The target is a LysR family transcriptional regulator from Nocardioides, possibly a single domain of the full protein.

Target sequence: MTPPLTGARLSVSLAEIAAFIALVEHGGFTVAARELHLSQPGFSGRISRLERALGVRLVDRGVRRLTLTAEGRAFLPRARQIIESYAAGASVANG

The starting binder was a nanobody of 123 residues: QVQLVESGGGLVQAGGSLRLSCAASGATDRMKNITWFRQAPGKEREFVAAVVWRSGSTTYLPSVKGRFTISRDNAKNTVYLQMSSLKPEDTAVYYCGGAFTDPNDPYTFDYYWGQGTQVTVSS

Predicted complex (target, then binder):
Amino acid sequence: MTPPLTGARLSVSLAEIAAFIALVEHGGFTVAARELHLSQPGFSGRISRLERALGVRLVDRGVRRLTLTAEGRAFLPRARQIIESYAAGASVANG
Amino acid sequence: QVQLVESGGGLVQAGGSLRLSCAASGATDRMKNITWFRQAPGKEREFVAAVVWRSGSTTYLPSVKGRFTISRDNAKNTVYLQMSSLKPEDTAVYYCGGAFTDPNDPYTFDYYWGQGTQVTVSS
Repeated sequence: MTPPLTGARLSVSLAEIAAFIALVEHGGFTVAARELHLSQPGFSGRISRLERALGVRLVDRGVRRLTLTAEGRAFLPRARQIIESYAAGASVANG
Repeated sequence: QVQLVESGGGLVQAGGSLRLSCAASGATDRMKNITWFRQAPGKEREFVAAVVWRSGSTTYLPSVKGRFTISRDNAKNTVYLQMSSLKPEDTAVYYCGGAFTDPNDPYTFDYYWGQGTQVTVSS
């Protein structure tokens, strides 16, 4: 990605990106928050901060349903690549 | 259709044990997690324990950790909640809930709930 983005988007944490991945991997807010050892408001806050930084909504939450938005579906593979690249880089750099 | 059916509730003395069951049917190949919640009279529904189906990872409400154990039997598509050292404050209707992926959209999760089973812990 070329760097056309402002500093606000550069301030997104890996933890916020990881929260979005966990939401999808664990099937919802309640279990994902527990897996990351967060309260549900704290977990929801990470998702909200990520959405604010990106300027889009990533998820639509209904009473008995959760769906990724078009933007969420597009971002998910990139979110995974970001986390994978960080893990790979951290592993190599320390070796 | 997805159905979740709880059983195993009842009346027990403080310090006693009960084992709750949650039998899942319909689309069990799309199950992401099974979660136990409880609701005492006049209170909001409270998370108790969950298991993530693929990994087997478990999580617990802090006040029940060490006393309750969630487990699963993949062959029977059943999740258990073993409750030990029961206290009067554990009295509630226990609900089993589950998240399942939509068969036509892997990015959509549908949530289902059982009808609940009553657990009463007397002093």

The site combined a helical surface of the target, from Val24 to Glu35, with a strand from Arg65 to Leu68 and the nearby Arg64, Arg73 and Leu76. The nanobody's CDR1, CDR2 and framework met the helical surface, while CDR3 lay along the strand. Numbering is sequential along each chain and follows no antibody scheme.

All structures and changes in binding described here were predicted, and none was measured. Each design was made from, and compared with, the best one so far, called the template.

## Design 1: Arg54Ser/Tyr107Phe

Introducing Arg54Ser/Tyr107Phe was predicted to leave binding about the same, so the template stayed. In CDR2, Arg54 had only grazed target Glu25, and serine made no lasting contact. In CDR3, Phe107 rested against target Leu68, Arg73 and Leu76 as tyrosine had, kept the main-chain hydrogen bond with Leu68 and added one to Thr67. The tyrosine hydroxyl therefore seemed dispensable.

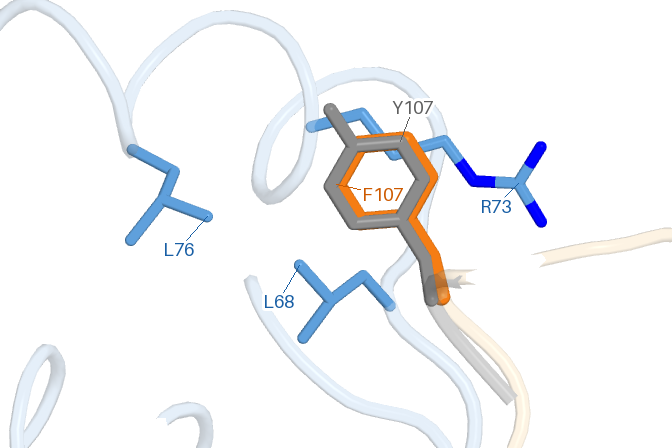
Tyr107Phe beside target Leu68, Arg73 and Leu76, with the old side chain gray, the new one orange and the target's residues blue. Only one of the repeated predictions is pictured each time, with dashes for its possible hydrogen bonds; a bond that most other predictions lack is treated as absent in the text.

## Design 2: Tyr107Glu/Tyr111Ser

As a result of Tyr107Glu/Tyr111Ser, much predicted affinity was lost, and the pair was dropped. The variant could not be placed reliably on the target. Both CDR3 tyrosines had covered considerable surface, Tyr107 by the target's leucines and Tyr111 against its Gly27, Arg64, Arg65 and Leu66. A charged glutamate and a small serine were probably poor substitutes for those rings, though either could have caused the loss.

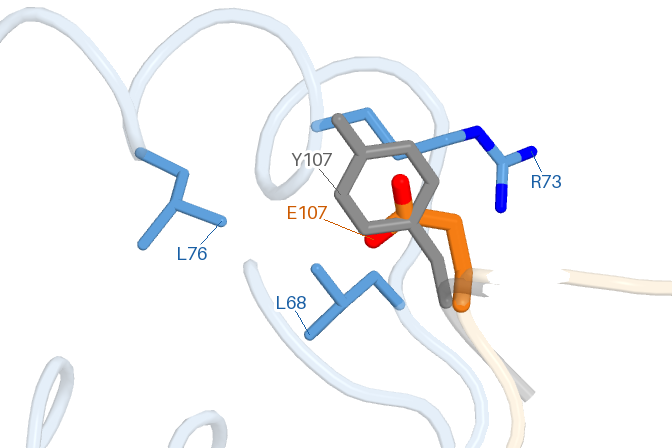
Tyr107Glu beside target Leu68, Arg73 and Leu76.

## Design 3: Ala99Asp/Tyr111Val

Ala99Asp/Tyr111Val was predicted to be strongly affinity-reducing and was not kept. No dependable model of the complex emerged. In CDR3, Ala99 had sat just within reach of target Gly27, where a carboxylate would find no positive partner in the backbone. Valine, meanwhile, could not reproduce the side-chain hydrogen bond from Tyr111 to that same glycine. Either might have unsettled the loop.

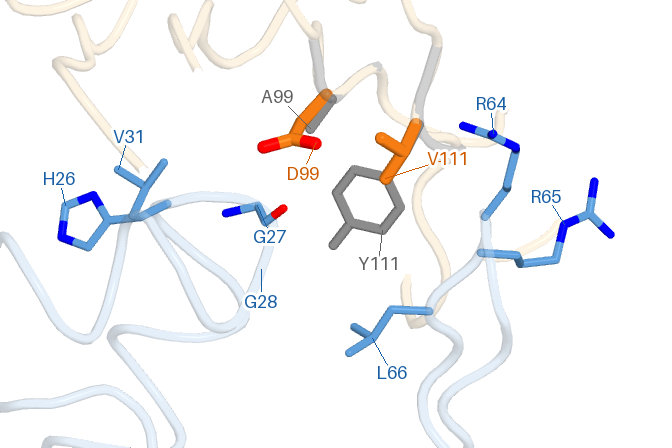
Ala99Asp/Tyr111Val laid onto the template's pose, near target His26, Gly27, Val31 and Arg64 to Leu66.

## Design 4: Ser57Glu/Tyr107Leu

The modelled interaction of the Ser57Glu/Tyr107Leu variant lost a great deal of strength against the template, which stayed. Its binding geometry was unresolved. Ser57 in CDR2 had hydrogen-bonded to target Glu35, so a glutamate there risked repulsion between like charges. Leucine kept position 107 hydrophobic but lacked a flat ring to lay against target Arg73. The two effects could not be separated.

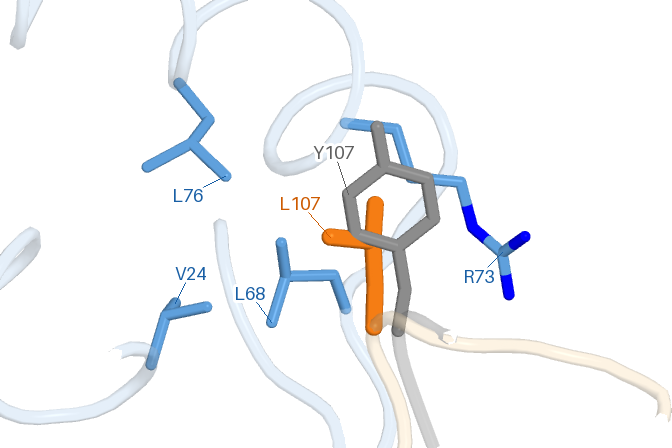
Tyr107Leu laid onto the template's pose, beside target Val24, Leu68, Arg73 and Leu76.

## Design 5: Phe109Tyr

With Phe109Tyr, binding was expected to be comparable, and the template was retained. This CDR3 ring still lay against target Gly27 and Leu66, and its main chain still paired with Leu66. It exchanged nonpolar contact with target Val24 for a hydrogen bond to that residue's backbone, apparently an even trade. Elsewhere, binder Thr59 switched from packing against target Glu35 to hydrogen-bonding with it.

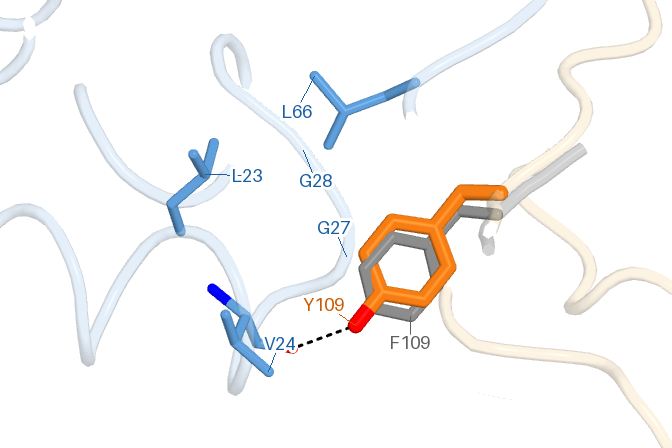
Phe109Tyr beside target Leu23, Val24, Gly27, Gly28 and Leu66.

## Design 6: Phe109Trp

Phe109Trp made the binder's predicted hold tighter, and this design became the template. Tryptophan preserved phenylalanine's contacts with target Val24, Gly27 and Leu66, including the main-chain pairing, and also reached Leu68. As the only change, it could take the credit. The larger ring probably filled this hydrophobic patch more completely than phenylalanine or tyrosine.

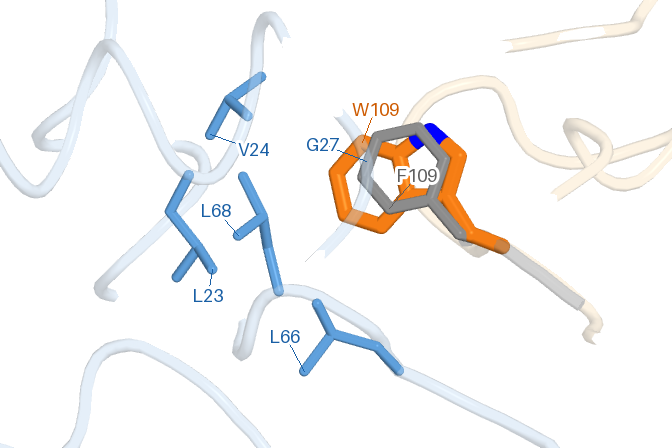
Phe109Trp beside target Leu23, Val24, Gly27, Leu66 and Leu68.

## Design 7: Ala99Ser/Asp110Tyr

Introducing Ala99Ser/Asp110Tyr was predicted to raise binding, and both changes joined Trp109 in the template. Serine turned alanine's glancing contact with target Gly27 into a hydrogen bond to its backbone. Further along CDR3, Tyr110 gave up aspartate's salt bridge with target Arg65 but both hydrogen-bonded to and lay against that arginine, whose flat guanidinium group suits aromatic rings. Binder Tyr107 also gained contact with target Val24. Neither change was tested alone, so the gain belonged to the pair.

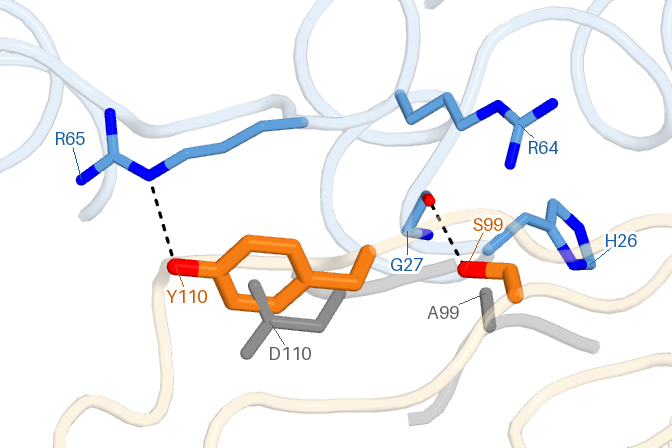
Ala99Ser/Asp110Tyr beside target His26, Gly27, Arg64 and Arg65.

## Design 8: Asn33Ala

As a result of Asn33Ala, predicted affinity fell, so asparagine stayed. In CDR1, Asn33 had hydrogen-bonded to the backbone of target His26 and leaned on Val31. Alanine had no polar group to offer and scarcely reached the valine. The bond from binder Ser99 to target Gly27 also disappeared, suggesting that Asn33 helped seat the neighboring loop.

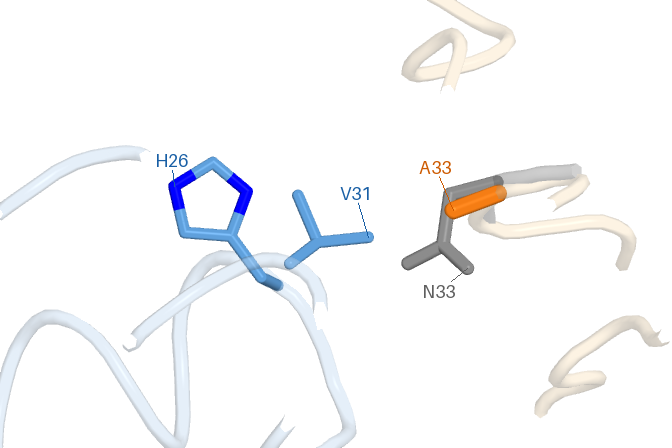
Asn33Ala beside target His26 and Val31.

## Design 9: Asn33Lys/Tyr110Trp

Asn33Lys/Tyr110Trp came out as strongly affinity-reducing in the prediction and was set aside. The variant had no trustworthy placement. Lysine was longer than Asn33 and charged, and may not have fitted against target His26 and Val31. Tryptophan brought more bulk beside target Arg65 and removed tyrosine's hydroxyl. The previous design cast suspicion on position 33 without clearing the tryptophan.

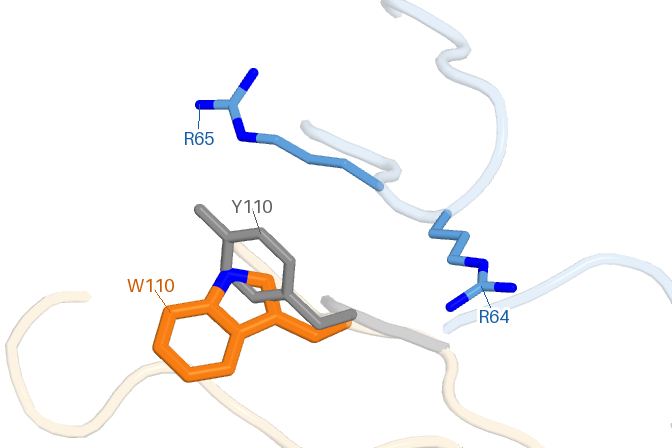
Tyr110Trp laid onto the template's pose, beside target Arg64 and Arg65.

## Design 10: Val52Tyr/Tyr110Phe

The Val52Tyr/Tyr110Phe variant was computed to interact far more weakly than the template and was discarded. Val52 in CDR2 had by now only brushed target His26 and Val31, whereas tyrosine pressed against both and hydrogen-bonded to the Val31 backbone. Phe110 stayed against target Arg65 but lost the hydrogen bond. These contacts did not explain so large a drop, and they showed that a fuller-looking interface need not fare better.

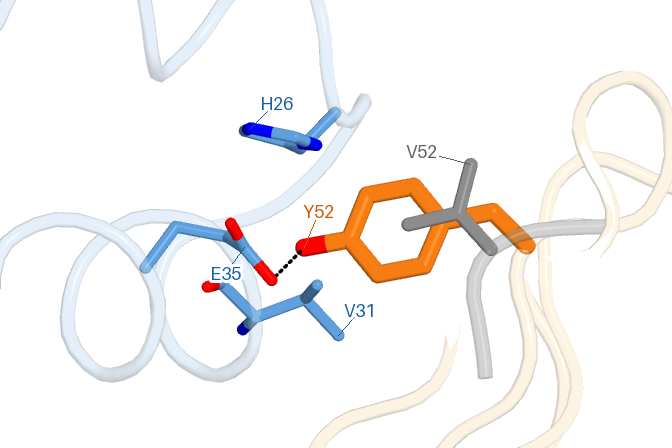
Val52Tyr beside target His26, Val31 and Glu35.

## Design 11: Val52Asp

With Val52Asp, binding was expected to be poorer, and valine was kept. Aspartate made no persistent contact with the target. Binder Ser99 lost its bond to target Gly27 and Trp109 lost touch with target Leu68, although binder Thr59 and Tyr111 gained contacts. A charge beside the target's nonpolar Val31, and not far from its Glu35, may have shifted the whole fit.

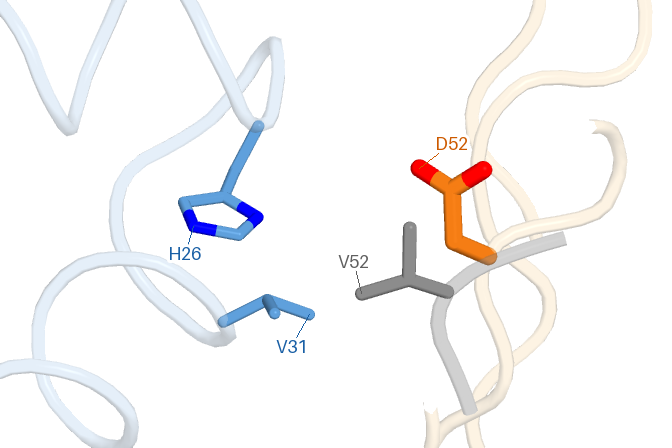
Val52Asp beside target His26 and Val31.

## Design 12: Thr108Asn/Tyr110Lys

Thr108Asn/Tyr110Lys left the predicted hold much looser, and neither change was carried forward. No convincing complex was obtained. Thr108 in CDR3 had nestled against target Arg65 and Thr67 and hydrogen-bonded to the latter. Asparagine lacked its branched, strand-favoring shape, while Lys110 would have placed a positive charge next to target Arg65. Both were plausible causes.

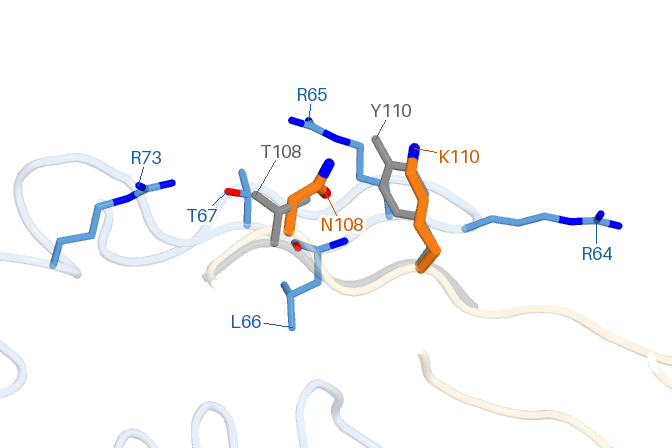
Thr108Asn/Tyr110Lys laid onto the template's pose, beside target Arg64 to Thr67 and Arg73.

## Design 13: Tyr111Asp

Introducing Tyr111Asp was predicted to lower binding sharply, so tyrosine remained. The variant found no well-defined position on the target. In this template, Tyr111's only steady contact was a main-chain hydrogen bond with target Arg64, which aspartate could in principle also make, so the contacts alone did not explain the loss. Together with the serine and valine designs, this single change suggested that the ring helped hold CDR3 in shape against the target.

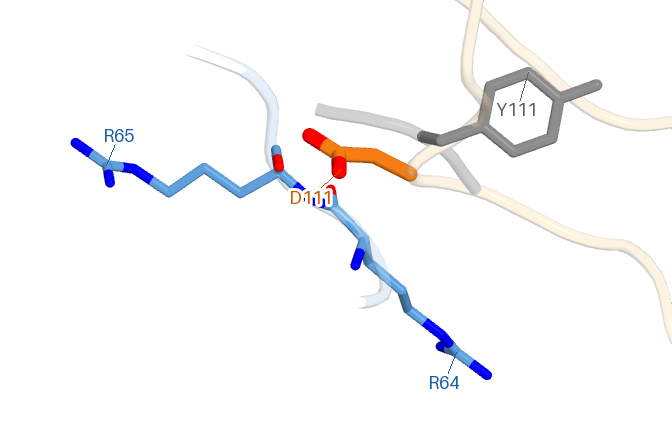
Tyr111Asp laid onto the template's pose, beside target Arg64 and Arg65.

## Design 14: Val52Glu/Thr108Ser

As a result of Val52Glu/Thr108Ser, computed affinity dropped steeply, and the template stood. Glu52 hydrogen-bonded to target His26. Ser108 kept its contacts with target Thr67 but, lacking threonine's methyl group, no longer touched Arg65. Binder Tyr111 gained contacts, while Trp109 lost target Leu68, as it had with Val52Asp. An acid at position 52 may again have disturbed the fit, though the serine could have contributed.

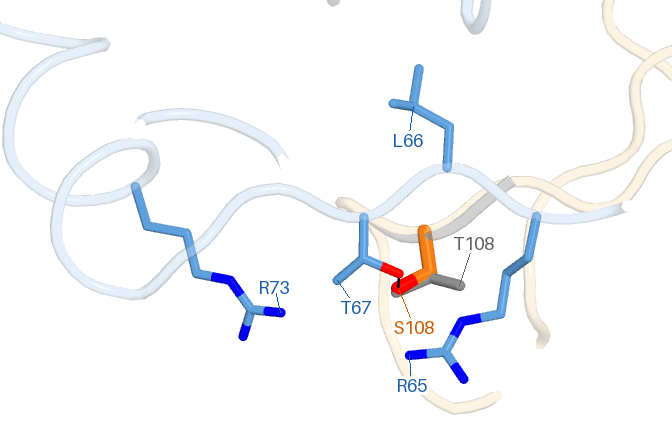
Thr108Ser beside target Arg65, Leu66, Thr67 and Arg73.

## Design 15: Ser99Asn/Thr108Trp

The prediction marked Ser99Asn/Thr108Trp as strongly affinity-reducing, and it was rejected. How the variant would sit remained uncertain. Both changes enlarged small hydroxyl-bearing residues that had hydrogen-bonded to the target, Ser99 at Gly27 and Thr108 at Thr67. Crowding or the loss of those bonds could have been responsible.

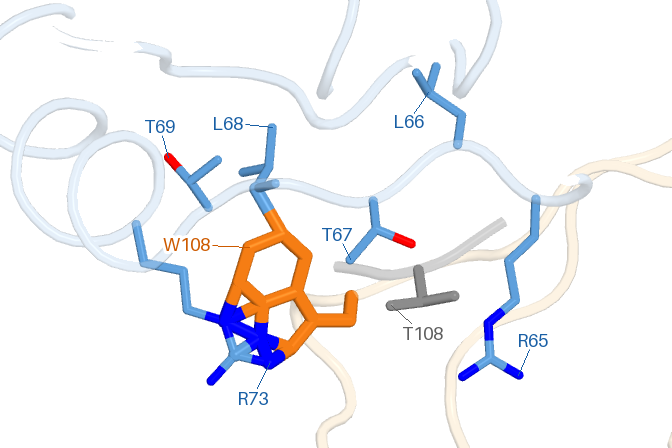
Thr108Trp beside target Arg65 to Thr69 and Arg73.

## Design 16: Ser57Arg/Tyr107Ala

The predicted interaction of the Ser57Arg/Tyr107Ala variant fell far short of the template's, and it was not adopted. No reliable arrangement was found. Ser57 had only skimmed target Glu35, and arginine might have paired with that acid. Alanine, however, removed the ring that had spanned target Val24, Leu68, Arg73 and Leu76. That seemed the likelier cause, since every design lacking an aromatic residue at 107 fared badly, although each carried a second change.

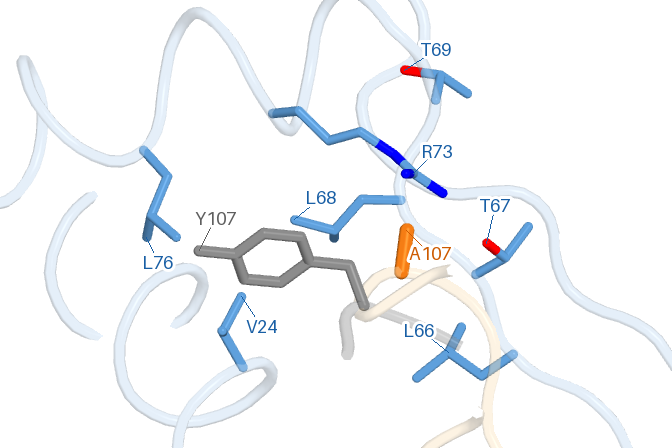
Tyr107Ala laid onto the template's pose, beside target Val24, Leu68, Arg73 and Leu76.

## Design 17: Thr59His/Tyr110His

With Thr59His/Tyr110His, binding was expected to be better, and this design became the template. In CDR2, Thr59 had rested on target Arg34. Histidine kept that contact and also lay against and hydrogen-bonded to Glu35, its polar ring apparently suiting both charged neighbors. His110 stayed against target Arg65 without tyrosine's hydrogen bond, which suggested that bond was not essential. The new contacts pointed to His59, but no design isolated it.

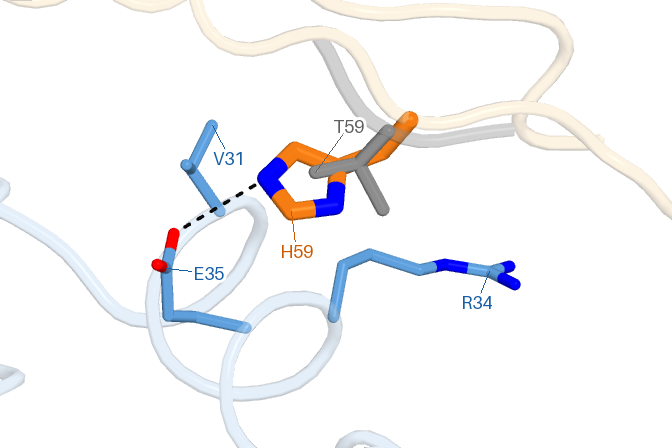
Thr59His beside target Val31, Arg34 and Glu35.

## What the predictions favor

The best design overall was design 17, which carried Thr59His/Ala99Ser/Phe109Trp/Asp110His relative to the start. It was predicted to bind far better than the starting nanobody, with a confidently modelled interface.

Final sequence: QVQLVESGGGLVQAGGSLRLSCAASGATDRMKNITWFRQAPGKEREFVAAVVWRSGSTHYLPSVKGRFTISRDNAKNTVYLQMSSLKPEDTAVYYCGGSFTDPNDPYTWHYYWGQGTQVTVSS

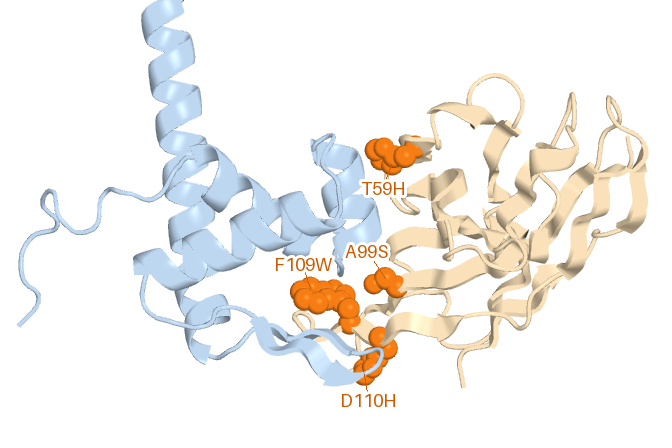
The final complex, with the target pale blue, the binder pale orange and the side chains that differ from the start shown as orange spheres.

The predictions favored a CDR3 whose main chain paired with target Arg64, Leu66 and Leu68 while aromatic side chains covered the adjoining hydrophobic surface. That meant tyrosine or phenylalanine at binder position 107, tryptophan at 109 and tyrosine at 111. Between them, the best designs kept threonine at 108 and placed histidine or tyrosine at 110 against target Arg65. Binder Asp105 retained its salt bridge with target Arg73.

On the helical side, the predictions favored compact hydrogen-bonding residues facing the target's backbone, namely Asn33 and Ser99, along with valine at 52 and histidine at 59 by target Arg34 and Glu35. Binder Lys32 and the framework's Phe37 and Phe47 also made contact but were never varied.

The clearest things to avoid were alanine at binder position 33 and aspartate at 52 or 111, each predicted to weaken binding on its own. Paired changes also argued, less directly, against nonaromatic residues at 107, bulk at 52, 99 or 108, and like charges facing target Glu35 or Arg65.